# Mutations in a minibinder designed against an MCM C-terminal domain-containing protein

The target was the minichromosome maintenance protein MCM C-terminal domain-containing protein of Saccharolobus solfataricus.

Target sequence: MTLFGNFYAVRKLDFEIALRETIGEGKKIMLEEFNHFLSNKENKQLYCNIMNVLKLASKWKDIKNGVEIRMGKVDDKVFSNALQNLVNFNFVSKVDDEYKIVDLMLKEIDFNKC

Starting binder sequence: SKISRFTAKFALKKAKKLLVRFLKENPNLSAEQVAELAELVLDFLIEYSSDPEDKEEFREEKEEIKKEANSKSPDDLLYLFKNFVEEFAQ

This is the structural model for those sequences.
């Protein structure tokens, strides 16, 4: 069979395409994990607004202002607890005074419908 | 797109399942070919990961697989890779 090397080269390319498609589903994977995180939360809209605002803001005050534009006034402790929960479950990282969404696939998700 | 360790765990598990399925569909691959496919998975994770420590873990596993391909069977190499996936995803 003169094509054994050719078969492997073609099959390897097919594997590479499938692999890229599998990793490219990371957006769906991340959304499923986020929805599971939200499943036992009372104020789901707060978490989703925080995630959307984090696309544009990184400091505590700027994030809170952006959230309040979207949903009205939020108590400081309630806001800080929600933000900390996002950090504790690894959706958000905190470095010094800045909060960031940990994953670019999460940044591409529209959280408007919580 | 760059991914965090959190997403990398799930991506690696899915990539492992794809590799296992591919090897079942292509049962006559040499140890060198199995190693190349496992290394390719790790190359993608290296490229997509944002965490330098994760990148280094993937590079170390890639180097180990390349080294072991000289002496291990295809099944032993797959077992080595599966163990790495389980350790990383803990």
């Amino acid at each position: 069979m003169t094509l054994f090397g050719n078969f492997y080269a073609v099959r390897k390319l097919d594997f590479e395409i499938a692999l890229r498609e599998t990793i490219g589903e990371g957006k769906k994977i991340m959304l499923e994990e986020f929805n599971h995180f939200l499943s036992n939360k009372e104020n789901k809209q707060l978490y989703c607004n925080i995630m959307n605002v984090l696309k544009l803001a990184s400091k505590w005050k700027d994030i809170k202002n952006g959230v309040e534009i979207r949903m009205g006034k939020v108590d400081d402790k309630v806001f800080s607890n929600a933000l900390q929960n996002l950090v504790n479950f690894n959706f958000v990282s905190k470095v010094d005074d800045e909060y960031k969404i940990v994953d670019l696939m999460l940044k591409e998700i529209d959280f408007n419908k919580c | 797109s760059k991914i965090s360790r959190f997403t990398a765990k799930f991506a690696l598990k899915k990539a492992k399942k794809l590799l296992v399925r591919f090897l079942k569909e292509n049962p006559n691959l040499s140890a060198e070919q199995v190693a190349e496919l496992a290394e390719l998975v790790l190359d993608f994770l290296i490229e997509y990961s944002s965490d330098p420590e994760d990148k280094e873990e993937f590079r170390e596993e890639k180097e180990e697989i390349k080294k072991e391909a000289n002496s291990k069977s295809p099944d032993d190499l797959l077992y080595l890779f599966k163990n790495f996936v389980e350790e990383f995803a803990q």

All structures and binding effects described here were computed, and none was measured.

## Q33W + L37F

Predicted affinity after Q33W + L37F stood far below that of the parent, here the starting design. In binder helix 2, Q33 had packed on target Y8 and shared a backbone hydrogen bond with it, while L37 lay against target F15. The variant could not be placed reliably on the target. The larger aromatic side chains may have crowded this patch, although neither was tried alone.

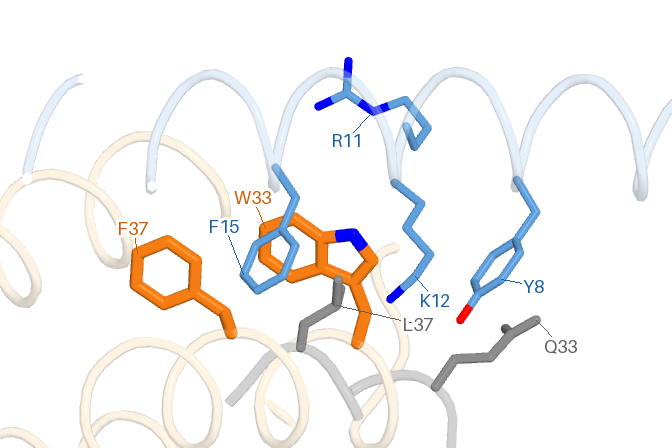
Q33W + L37F near target Y8, R11, K12 and F15, with old side chains gray, new ones orange and target residues blue. These views use one predicted model apiece and draw its polar contacts as dashes; the text follows the consensus of the predictions, so the two can differ.

## T7V + F10M

Carrying T7V + F10M, the binder formed a predicted interaction much stronger than the parent's. In helix 1, T7 had contacted target M30 and hydrogen-bonded to D103, and F10 had rested on target I29 and E33. The pose shifted: V7 settled against target T22 and M105, M10 only grazed T22, and binder I3 reached target I29. A nonpolar residue at 7 and a flexible one at 10 may have seated the helix better, but their contributions could not be separated. This variant became the parent.

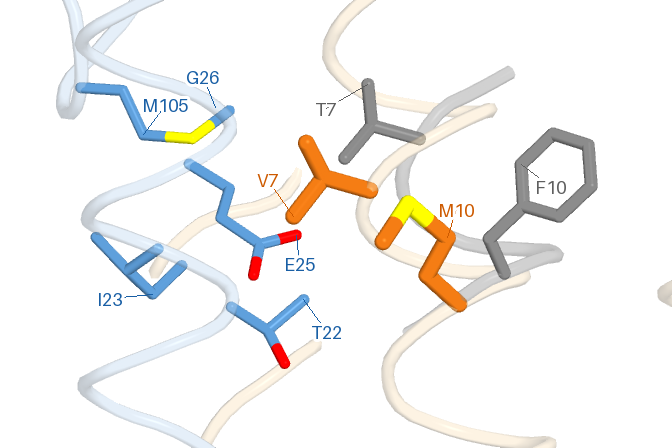
T7V + F10M near target T22, I23 and M105, with the old binder overlaid on the new pose.

## F44L + Y48R

The sequence containing F44L + Y48R was predicted to bind more loosely. In binder helix 2, L44 kept the phenylalanine's contacts with target L19, R20 and I23. Y48, however, had hydrogen-bonded to target R20 and E108 and packed against I23, L104, M105 and E108. R48 lost these contacts and brought positive charge close to R20, and the pose shifted. Position 48 was therefore the likelier cause.

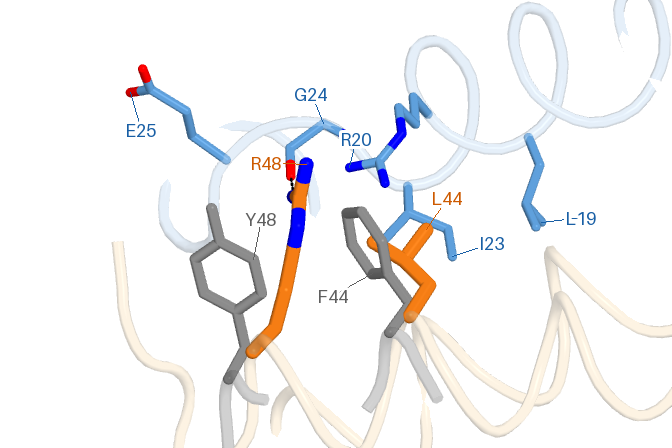
F44L + Y48R near target L19, R20 and I23, with the old binder overlaid on the new pose.

## F44Y

F44Y made the binder's modelled hold on the target much looser. The tyrosine still packed on target L19, R20 and I23 and even added a hydrogen bond to R20. Yet the pose shifted, and binder V7 and K14 lost their interactions with target T22. Accommodating the hydroxyl may have cost more elsewhere than the new bond supplied.

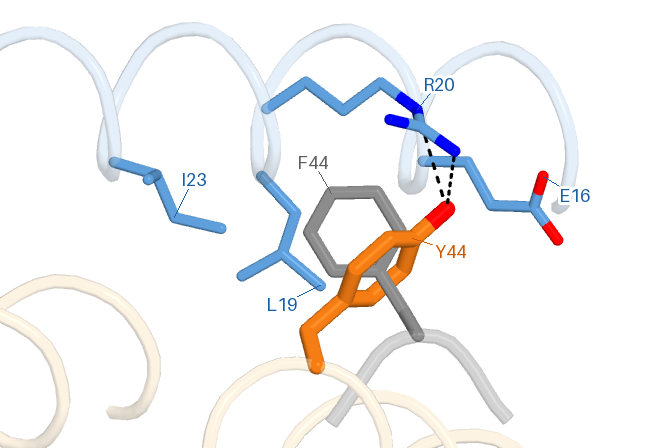
F44Y beside target E16, L19, R20 and I23.

## Y48K + S50G

The outcome of Y48K + S50G was a large loss of predicted binding. Binder K48 made only glancing contact with target I23, in place of the tyrosine's broad packing and hydrogen bonds. In the following loop, S50 had hydrogen-bonded to target D103, whereas G50 merely brushed L104. Either the missing ring or the missing hydroxyls could have contributed.

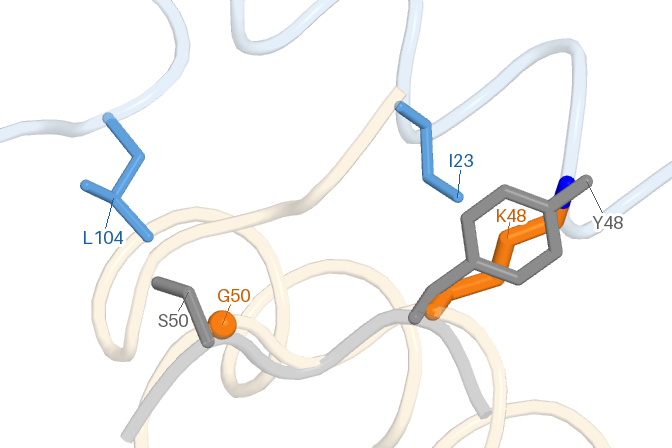
Y48K + S50G near target I23 and L104, with the old binder overlaid on the new pose.

## I3H + L40Y

Computed affinity after I3H + L40Y stood about level with the parent's. In helix 1, H3 kept the isoleucine's packing on target I29 and M30 and exchanged packing on E33 for a hydrogen bond. In helix 2, Y40 extended the leucine's contacts with target K12 and E16 to include F15 and L19. The added contacts brought no net benefit, and the parent was retained.

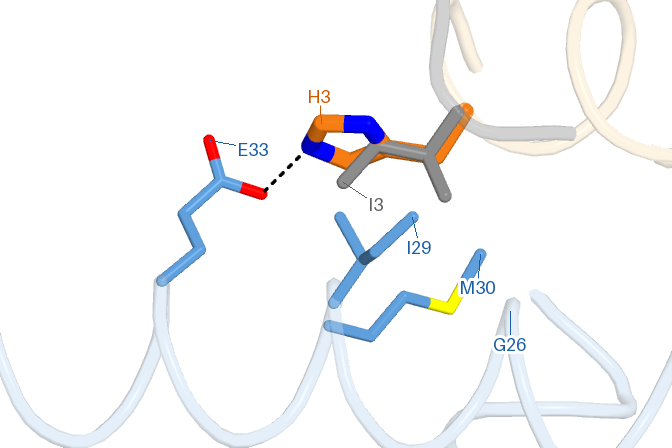
I3H beside target G26, I29, M30 and E33.

## E36Y

With E36Y, the binder's predicted interaction was far weaker than the parent's. E36, in helix 2, had packed against and hydrogen-bonded to target Y8 and formed a salt bridge with K12. No dependable model of the variant complex emerged. Tyrosine could not supply the negative charge, and its bulk may also have been hard to fit.

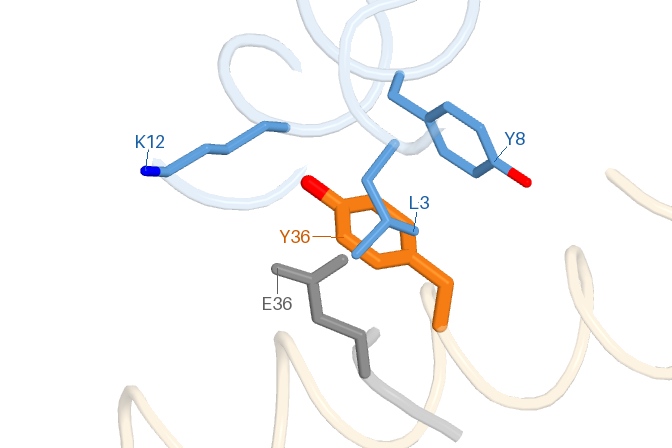
E36Y near target L3, Y8 and K12.

## V41A

The V41A sequence was predicted to bind the target more tightly. In helix 2, alanine touched target F15 and L19 just as valine had. Binder K14 gained contact with target A18 but lost its hydrogen bond to T22, and binder Y48 lost its bond to target R20. These changes did not readily explain the gain; the smaller, helix-favoring residue may have allowed a closer fit. V41A was carried forward.

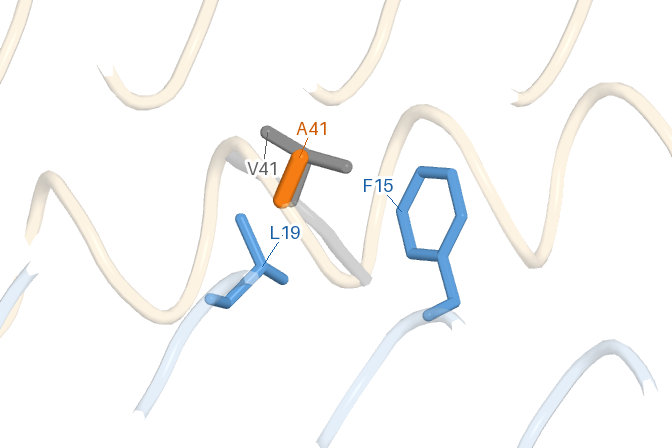
V41A against target F15 and L19.

## L19V + L40D

L19V + L40D greatly loosened the binder's predicted hold. Binder L19, in helix 1, had packed on target F15, but V19 made no consistent contact. D40 gave up the leucine's packing on target K12 and E16 and scarcely reached F15, while binder L37 lost contact with target K12 and F15. Reduced nonpolar coverage, perhaps compounded by an acid near target E16, plausibly accounted for the loss.

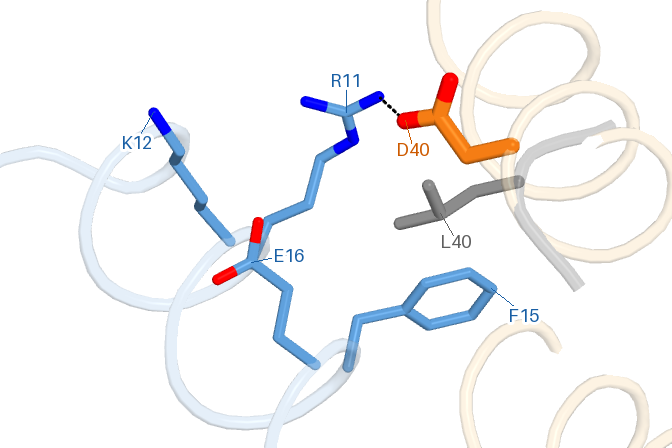
L40D near target R11, K12, F15 and E16.

## S4E

S4E resulted in no real change in computed binding. S4, early in binder helix 1, had only skimmed target M30, D103 and M105. The glutamate packed on M105 but placed its negative charge near D103, effects that may have cancelled. The mutation was not kept.

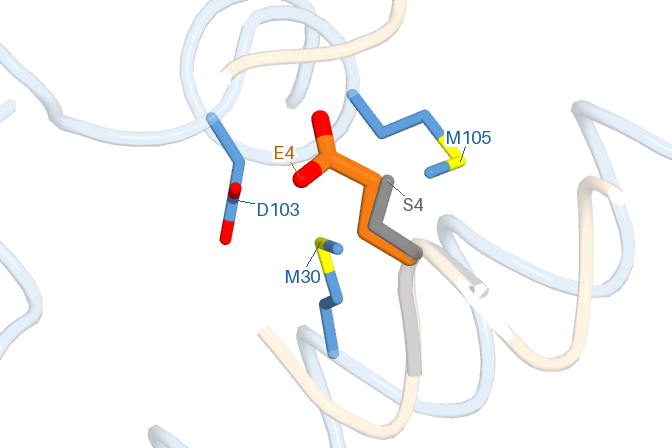
S4E near target M30, D103 and M105.

## L19F + E36Q

Predicted affinity after L19F + E36Q fell far below the parent's. Binder F19 still lay against target F15, although binder A15 lost that contact. Q36 preserved the hydrogen bond to target Y8 but lost both the packing on it and the salt bridge to K12. Together with E36Y, this suggested that the charge mattered, though F19 may have contributed.

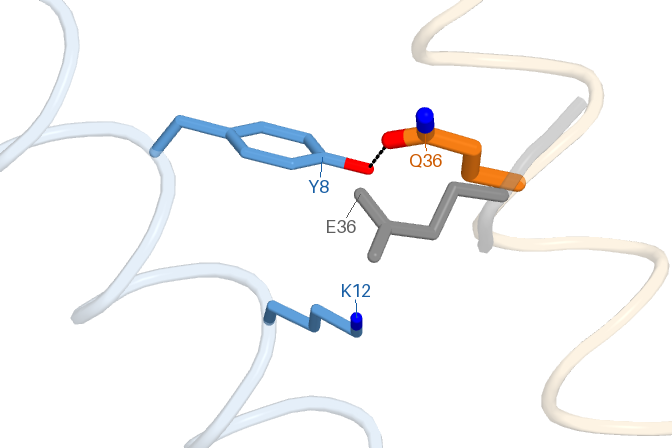
E36Q beside target Y8 and K12.

## A41F

Carrying A41F, the binder formed a much weaker modelled interaction than the parent did. The ring contacted the same target residues as alanine, F15 and L19, but binder V7 moved off target T22 and I23 toward G26, and binder K14 left target A18. Alanine had now outperformed both valine and phenylalanine, consistent with limited room at position 41.

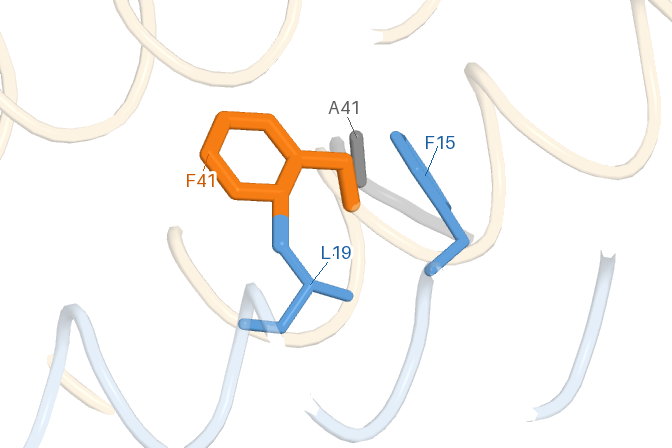
A41F against target F15 and L19.

## L19M + Y48F

The sequence containing L19M + Y48F was predicted to bind far more loosely. Binder M19 maintained contact with target F15. F48 kept target I23 and L104 but lost the packing on M105 and E108 and the hydrogen bond to E108. This pointed to the tyrosine hydroxyl, although a cost from L19M could not be excluded.

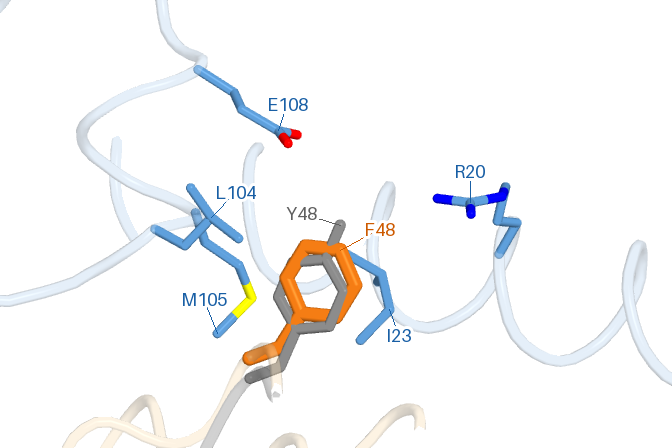
Y48F near target I23, L104, M105 and E108.

## L19A

L19A loosened the binder's computed hold on the target. Where leucine had packed on target F15, alanine hardly reached it, and a regained hydrogen bond from binder K14 to target T22 did not compensate. Position 19 apparently needed more nonpolar bulk than a methyl group provided.

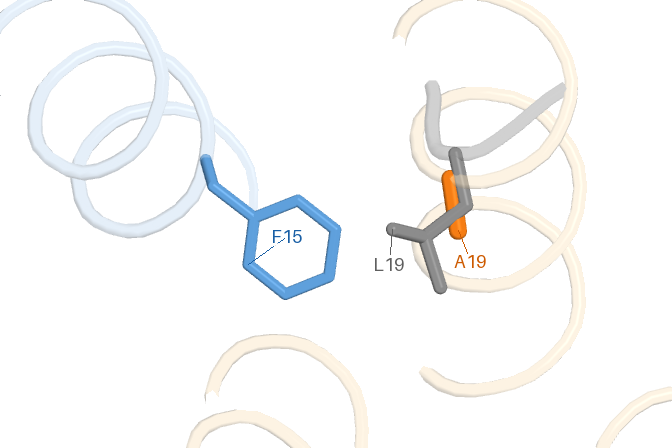
L19A facing target F15.

## E47D

The outcome of E47D was a loss of predicted binding. E47, late in binder helix 2, had rested on target L104, which the shorter aspartate only grazed. Since charge was conserved, reduced reach or aspartate's lower helix propensity was the likely explanation.

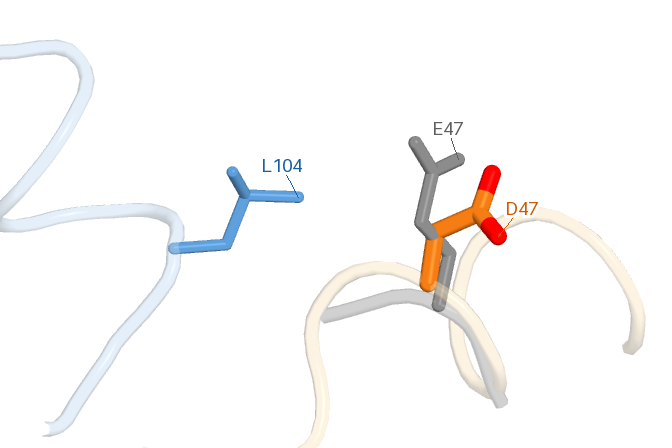
E47D beside target L104.

## Y48H

Modelled affinity after Y48H stood far below the parent's. Binder H48 retained packing on target I23 but lost L104, M105 and E108, including the hydrogen bond to E108. This single mutation isolated the importance of Y48, and suggested that a smaller polar ring could not span the site.

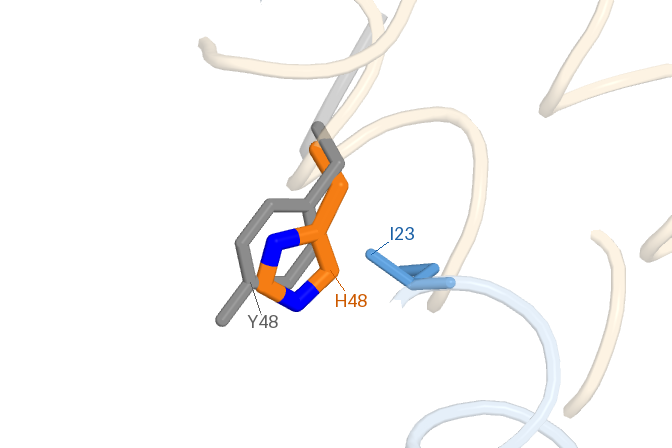
Y48H beside target I23, with the old binder overlaid on the new pose.

## I3R + F44I

With I3R + F44I, the binder's predicted interaction was stronger than the parent's. I3 had packed on target I29, M30 and E33. R3 lay against target M30, F91 and D103, formed salt bridges with E33 and D103, and hydrogen-bonded to the backbone of F89 and N90. Binder I44 kept target L19 and R20 and added I23. Arginine's long, positively charged side chain seemed well matched to this acidic site, but neither mutation was tested alone. Both entered the parent.

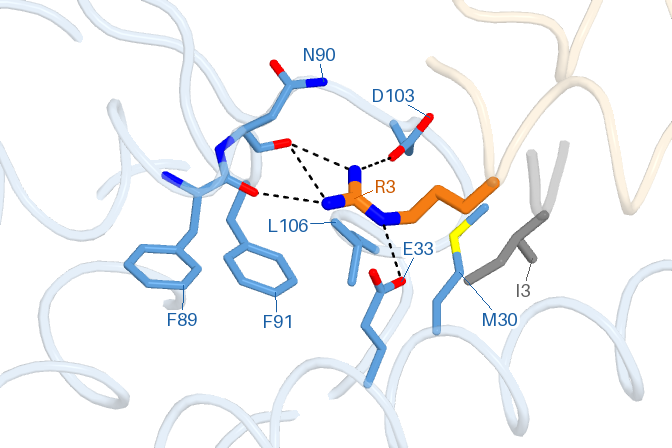
I3R among target M30, E33, F89, N90, F91 and D103.

## K14R + E56A

The K14R + E56A sequence was predicted to bind with essentially unchanged tightness. In helix 1, R14 traded the lysine's packing on target L19 for a hydrogen bond to T22 and a salt bridge with target E25. Position 56, in binder helix 3, made no lasting target contact before or after. The new polar interactions may only have offset the lost packing, and the parent was retained.

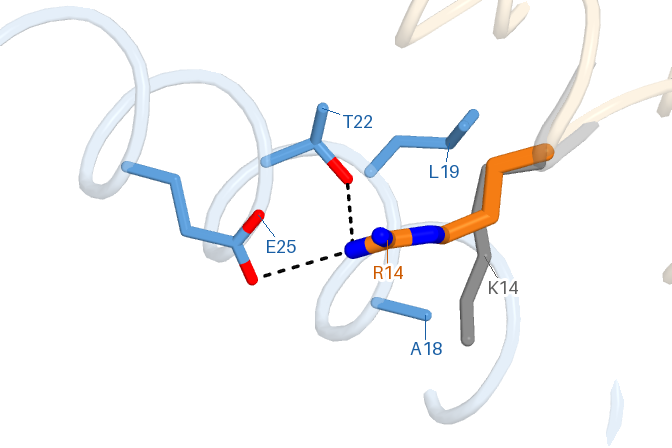
K14R near target A18, L19, T22 and E25.

## V7Y

V7Y made the binder's predicted hold much looser. Valine had fitted against target G26 and M105, whereas tyrosine lay on M30 instead. Binder F6 also lost target I29, and binder M10 lost target T22. The ring was probably too large for the space beside the glycine and disturbed the seating of helix 1.

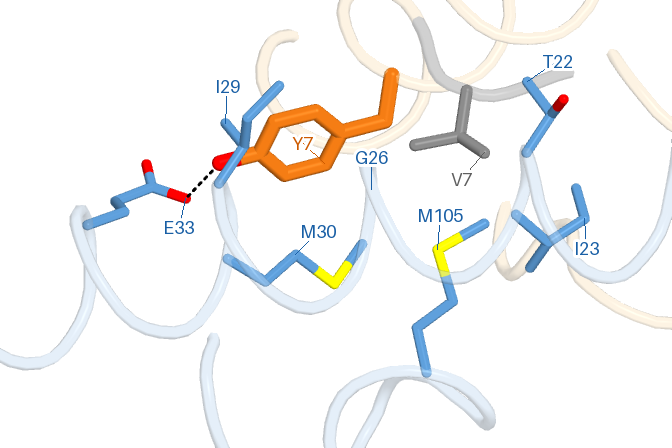
V7Y near target T22, G26, I29, M30 and M105.

## Final design and target preferences

The best design was the I3R + F44I variant, which also carried T7V, F10M and V41A. Its interface was modelled with confidence, and its predicted binding far exceeded that of the starting design.

Final binder sequence: SKRSRFVAKMALKKAKKLLVRFLKENPNLSAEQVAELAELALDILIEYSSDPEDKEEFREEKEEIKKEANSKSPDDLLYLFKNFVEEFAQ

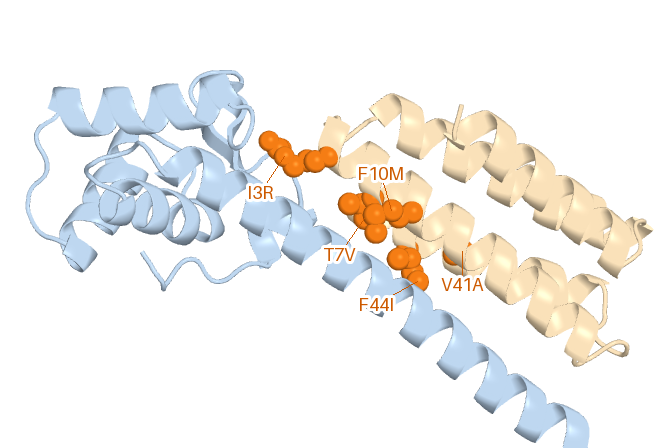
The final complex, with the target pale blue, the binder pale orange and side chains differing from the start as orange spheres.

On binder helix 1, the predictions favored arginine at 3, between target E33 and D103, compact valine at 7, against target G26 and M105, and methionine at 10, on target T22 and I29. Each arrived in a paired mutation, so its individual benefit remained uncertain. Leucine was preferred to alanine at 19, near target F15.

On helix 2, the predictions favored glutamate at 36, facing target Y8 and K12, alanine at 41, against target F15, and full-length glutamate at 47, which finally paired with target R20. Tyrosine at 48 bridged target I23, L104, M105 and E108, and every variant replacing it fared worse. Position 44 appeared to suit a nonpolar residue such as isoleucine, and position 40 an uncharged, bulky one.

The predictions argued against large rings at binder positions 7, 36 and 41, tyrosine at 44 and, less certainly, combined enlargement of 33 and 37 or like charges near target E16 and R20. Added contacts alone did not ensure better predicted binding.